# Mutational analysis of a nanobody designed against a bacterial hybrid histidine kinase

The starting design is a 112-residue nanobody (VHH) that sits against a helical surface of a hybrid signal transduction histidine kinase and diguanylate cyclase/phosphodiesterase from Alcanivoracaceae. All structures and binding outcomes here come from computed models of the complex, not from measurement.

Target sequence, possibly a single domain: MSRQEAVDLAVIQELKEVMGADFPRLVVSFVKDGEQRLRAIQGGLVAADVEVVRQQAHSFKGSSGNLGAVRVSALCLEMESAARDGDLAVAASLFDPLREAFESARMRLESL

Starting design: EVQLVESGGGLVQAGGSLRLSCVASGIISSKNPMAWYRQPPGNERDWVATIIRFSTFYADSVKGRFTVSRDNAKNTLYLQMNSLEPEDTATYYCWDPERKIWGQGTLVTVSS

Numbering is sequential along each chain and follows no antibody scheme. Binder residues P33 in CDR1, W47 in the framework, and T50, I52 and F57 in CDR2 cover a hydrophobic patch formed by target L15, V18, M19 and L26. Around it, binder D46 and R53 form salt bridges with target R25 and E14, respectively. Hydrogen bonds link binder Y37 to target D22, binder S55 to target N66, and binder D60 and K63 to target S29.

## 1. T50V/I52D

The first candidate carries T50V/I52D, and its predicted affinity worsens greatly. In the starting CDR2, T50 packs against target M19 and I52 against target V18; the mutated binder cannot be placed reliably. A carboxylate beside the hydrophobic patch is a plausible cause, although its effect cannot be separated from that of T50V.

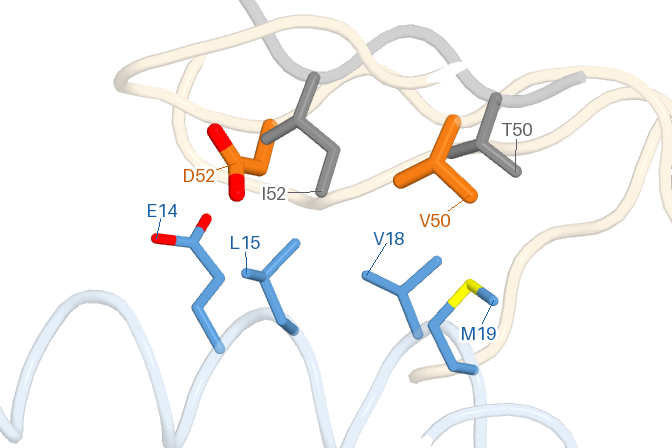
T50V/I52D near target E14, L15, V18 and M19, with old side chains in gray, new ones in orange and target residues in blue. Throughout, dashed lines are the polar contacts of just the one model drawn; the text follows the consensus of the predictions, so the two can differ.

## 2. P33R/F57I

With P33R/F57I, the modelled complex appears much less stable than the running best, still the starting design. Binder R33 keeps the proline's contact with target V18 and adds a salt bridge to target E17. Binder I57 meets target L15, L26 and N66, as the phenylalanine does. Binder T50 trades target M19 for V18, and binder I52 gains target E14 and L15. These contacts do not explain the decline, though isoleucine may cover the surface less well than a flat ring.

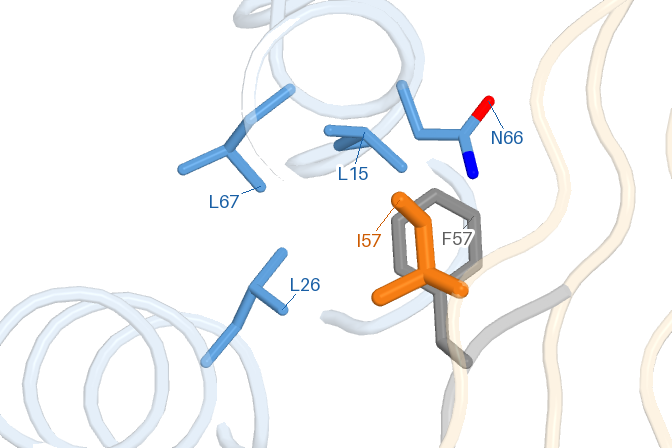
F57I beside target L15, L26, N66 and L67.

## 3. S55Y

Carrying S55Y, the binder is expected to attach far less firmly. The small CDR2 serine hydrogen-bonds to target N66, whereas the tyrosine variant has no dependable binding geometry. Tyrosine retains a hydroxyl but holds it much farther from the backbone, on a ring that this site probably cannot accommodate.

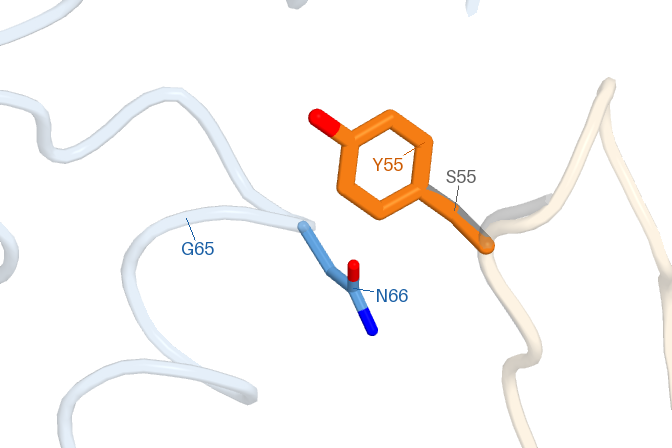
S55Y laid onto the earlier design's pose, near target G65 and N66.

## 4. S55G

For S55G, computed affinity decreases relative to the running best. Glycine gives up the hydrogen bond to target N66 and makes no persistent contact. Binder I52 gains target L15, while binder T50 loses target M19. The penalty is milder than for tyrosine, suggesting that the serine hydroxyl helps and that excess bulk costs more than its absence.

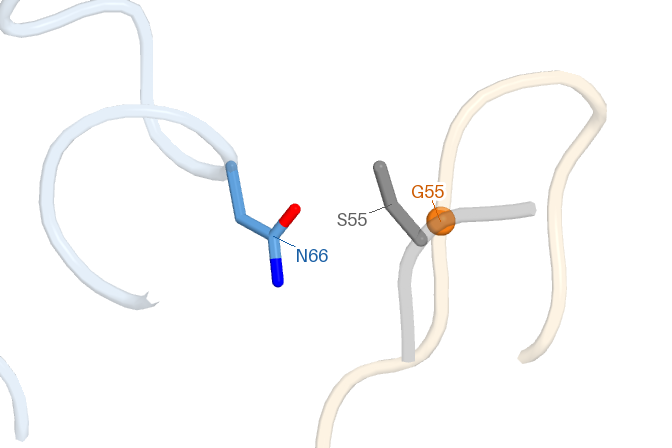
S55G next to target N66.

## 5. R53K/S55D

If R53K/S55D is made, binding is predicted to be far poorer. The original CDR2 residues supply the salt bridge to target E14 and the hydrogen bond to target N66, and the candidate finds no convincing position on the target. Lysine preserves the positive charge, so the new carboxylate at position 55 is the likelier problem, but neither mutation is tested alone.

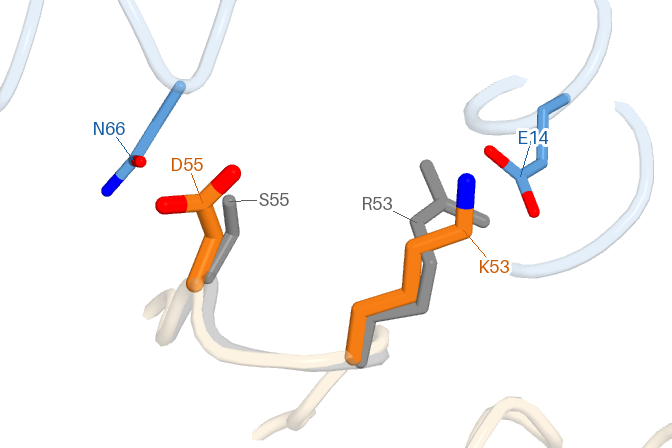
R53K/S55D superimposed on the earlier design's pose, with target E14 and N66.

## 6. P33M/F57S

The modelled interaction between the target and the P33M/F57S variant suffers badly. Binder M33 extends beyond target V18 to L15 and M19, but S57 only grazes target L26 and S29 in place of the ring's packing. The binder shifts: its I52 moves from target V18 to N66, and its W47 reaches target R25. Binder T50 loses target M19, and the salt bridge to target E14 breaks. Losing the aromatic ring probably outweighs any benefit from methionine.

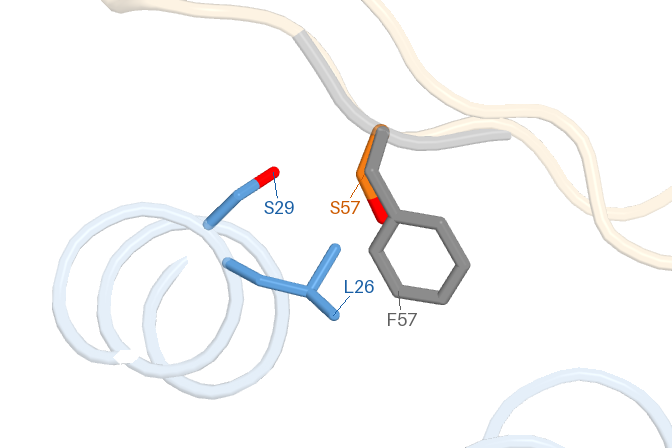
F57S near target L26 and S29, with the old binder laid onto the new pose.

## 7. K31S/F57Y

This candidate introduces K31S/F57Y, and predicted affinity improves. Binder Y57 retains the ring's packing against target L15, L26 and N66, adds target L67, and hydrogen-bonds to the N66 backbone. Tyrosine plausibly suits a site where leucines lie beside polar groups. Neither lysine nor serine at CDR1 position 31 contacts the target consistently, although an indirect contribution remains possible. Both mutations are carried forward.

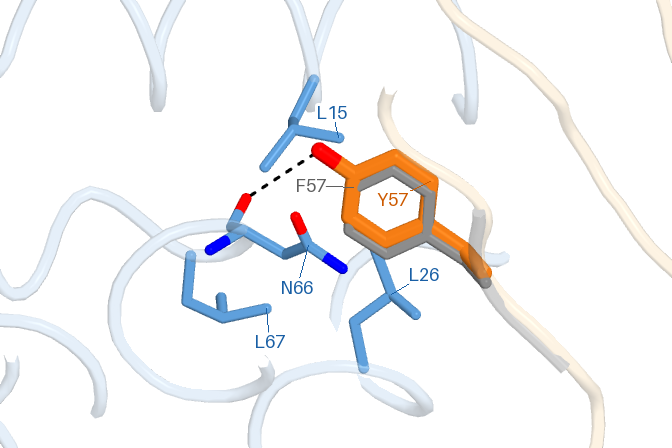
F57Y among target L15, L26, N66 and L67.

## 8. Y57S

With Y57S, the predicted complex appears far less stable than the new running best. Serine removes the ring that lies against target L15, L26, N66 and L67, and the binder's placement becomes uncertain. This single mutation suggests that a hydroxyl is insufficient without the reach and packing surface of the ring.

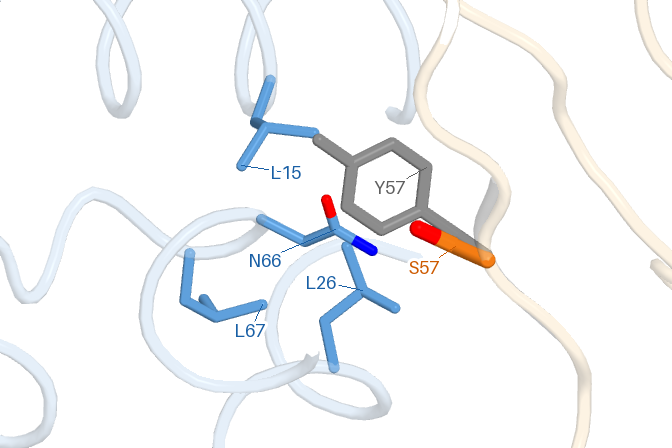
Y57S laid onto the earlier design's pose, with target L15, L26, N66 and L67.

## 9. R53Y/S55Q

Carrying R53Y/S55Q, the binder is expected to hold the target much less firmly. Uncharged Y53 loses the salt bridge to target E14 and finds no lasting partner. Binder Q55 merely brushes target N66, to which serine hydrogen-bonds. Two polar links disappear without replacement, and either loss could contribute.

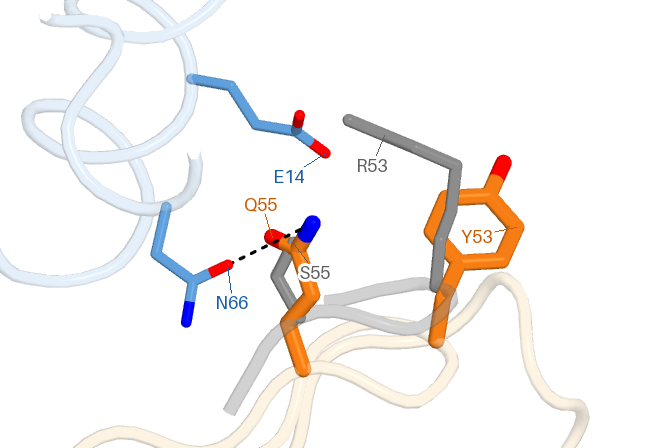
R53Y/S55Q beside target E14 and N66.

## 10. T56V/P97G

For T56V/P97G, computed affinity increases relative to the running best. Neither residue gains a contact. In CDR2, V56 lacks the backbone hydrogen bond that T56 makes to target N66, and in CDR3, G97 skims target V18 just as proline does.

The binder instead settles into a different pose, adding packing from its Y37, W47 and T50 to target D22, R25 and L26, respectively. Binder I52 leaves target V18 for N66, binder S55 switches its hydrogen bond from target N66 to the S63 backbone, and binder Y57 now reaches target F30 and S63. The salt bridge from binder R53 to target E14 is lost. Glycine's flexibility may permit the rearrangement, but the two effects are not separated. Both mutations join the running best.

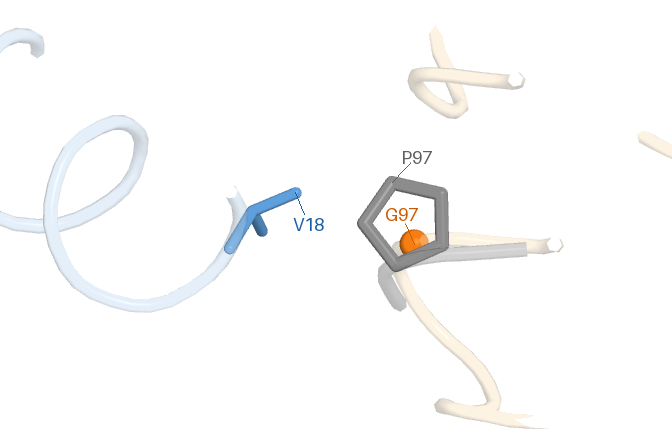
P97G near target V18, with the old binder laid onto the new pose.

## 11. I52L/Y57F

If I52L/Y57F is made, binding is predicted to be much poorer. Binder I52 packs against target N66 and bonds to it through the backbone, whereas L52 lies against target E14 and L15. Binder F57 keeps target L26 and L67 and touches L15 and N66, but loses F30 and the hydrogen bonds to S63 and N66. Binder W47 and T50 also lose target L26, and binder Y37 no longer packs against target D22. The tyrosine hydroxyl, the isoleucine shape or both may hold the newer pose in place.

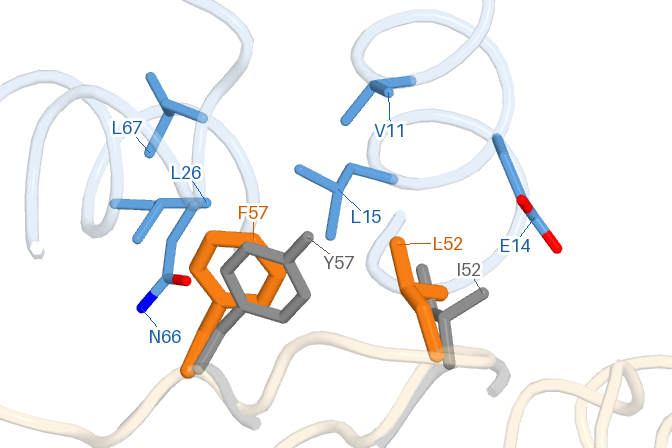
I52L/Y57F with target E14, L15, L26, N66 and L67, the old binder laid onto the new pose.

## 12. S55H/Y57N

The computed interaction with the S55H/Y57N variant suffers heavily. Binder H55 still touches target S63 but lacks serine's hydrogen bond to its backbone. Binder N57 keeps target L26 and hydrogen-bonds to S29, giving up F30, S63, N66 and L67. Binder W95 gains target M19 as binder T50 loses target L26. The new contacts apparently cannot replace the links that serine and tyrosine provide.

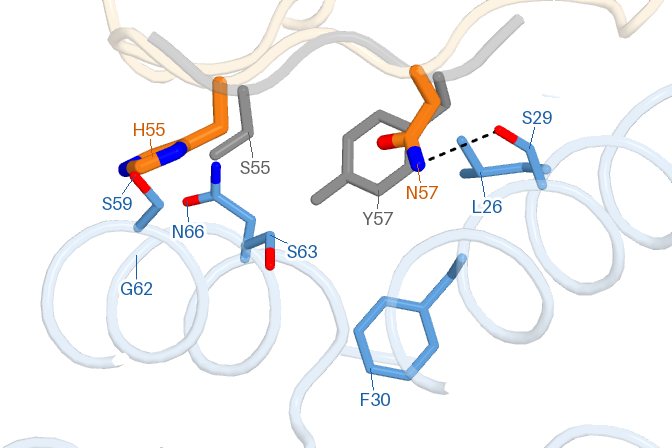
S55H/Y57N among target L26, S29, F30, S63 and N66.

## 13. P33L

This candidate carries P33L alone, and predicted affinity improves. Both proline and leucine at this CDR1 position rest against target V18, so no new partner accounts for the gain. Leucine may fit the hydrophobic surface more closely or relax the local backbone. P33L is carried forward.

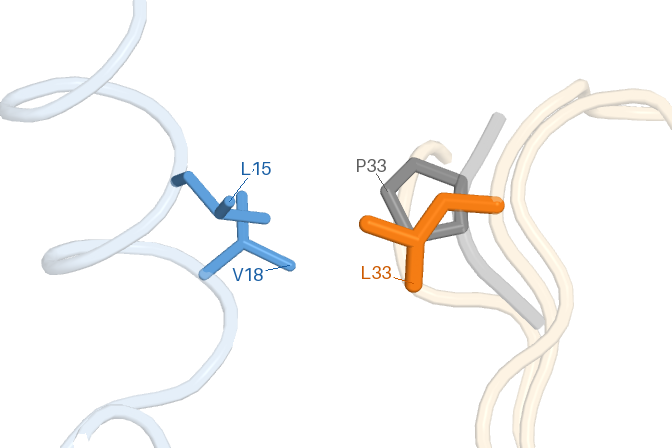
P33L beside target L15 and V18.

## 14. I52N/Y57I

With I52N/Y57I, the modelled complex appears far less stable than the running best. No reliable binding mode emerges. Asparagine replaces a nonpolar side chain that packs against target N66, while isoleucine lacks both the ring that meets target L26, F30 and L67 and a hydroxyl for hydrogen bonding. Either change could unseat CDR2.

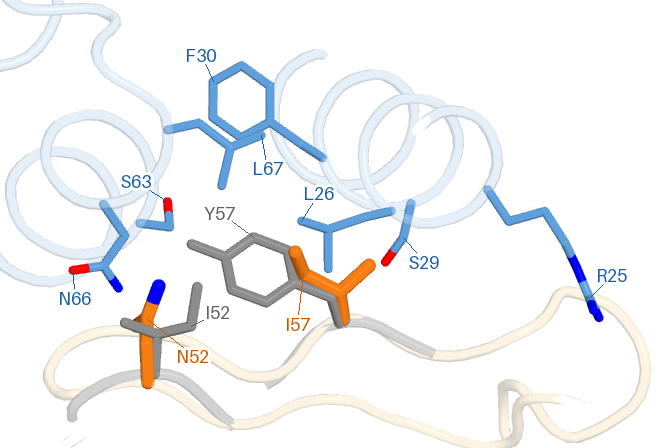
I52N/Y57I laid onto the earlier design's pose, near target L26, F30, S63, N66 and L67.

## 15. Y58F

Carrying Y58F, the binder is expected to attach about as firmly as the running best. This CDR2 residue hydrogen-bonds to target S29 through its backbone, and phenylalanine keeps that bond. The hydroxyl therefore seems dispensable here. The mutation is not carried forward.

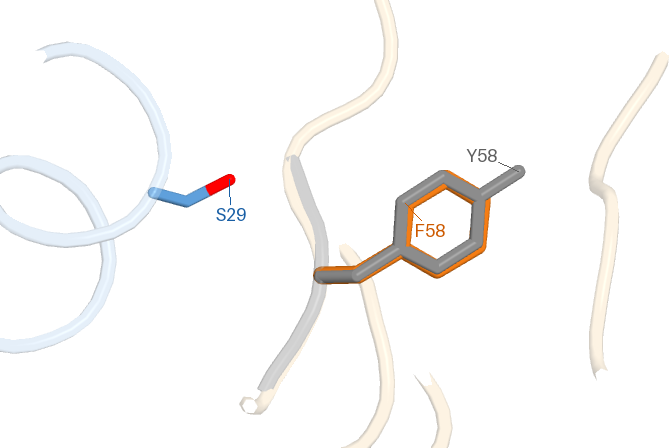
Y58F next to target S29.

## 16. S55L

For S55L, computed affinity decreases sharply relative to the running best. Leucine lies against target G62 and S63 but loses serine's hydrogen bond to the S63 backbone. Together with the other substitutions at binder position 55, this suggests that the site needs a side chain that is both small and able to donate a hydrogen bond.

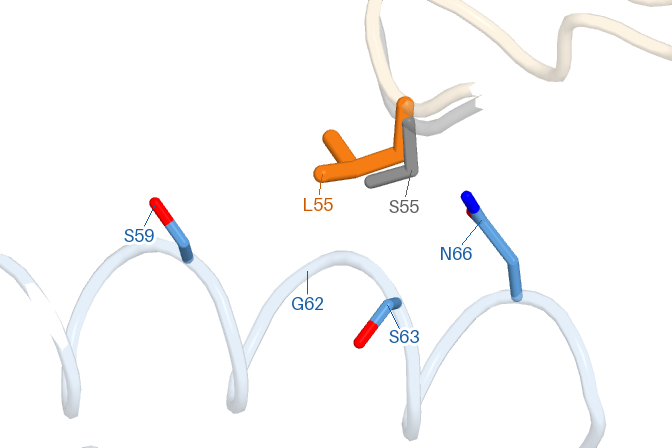
S55L beside target S59, G62, S63 and N66.

## Final design and interface requirements

The best design overall is candidate 13, which carries K31S/P33L/T56V/F57Y/P97G. It is predicted to bind far better than the starting design, and its interface is modelled with confidence.

Final sequence: EVQLVESGGGLVQAGGSLRLSCVASGIISSSNLMAWYRQPPGNERDWVATIIRFSVYYADSVKGRFTVSRDNAKNTLYLQMNSLEPEDTATYYCWDGERKIWGQGTLVTVSS

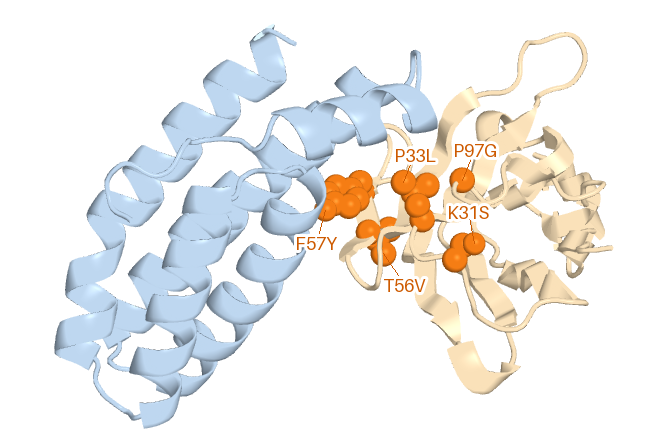
The whole final complex, with the target in pale blue, the binder in pale orange and side chains that differ from the start as orange spheres.

The predictions favor a binder that covers the target's hydrophobic helical surface and hydrogen-bonds to nearby S63 and N66. Tyrosine at binder position 57 does both, packing against target L26, F30 and L67. Serine is preferred at binder position 55, close to the target S63 backbone, and leucine is preferred to proline at binder position 33, against target V18. Binder V56 and G97 are favored as a pair, apparently through their effect on the pose. Isoleucine is the best-supported choice at binder position 52, against target N66, although its replacements all come with a second mutation.

Unchanged residues complete the modelled interface. Binder W47 and T50 cover target M19 and L26, binder W95 meets target V18, and binder Y37 and R53 hydrogen-bond to target D22 and N66, respectively. Binder D46 and D60 form salt bridges with target R25 and K32, while binder position 58 accepts tyrosine or phenylalanine.

The predictions disfavor a nonaromatic residue at binder position 57, enlarging or removing the side chain at 55 and, less certainly, a polar or charged residue at 52. No contact gained elsewhere makes up for losing the serine at 55 or the ring at 57 in any of these candidates.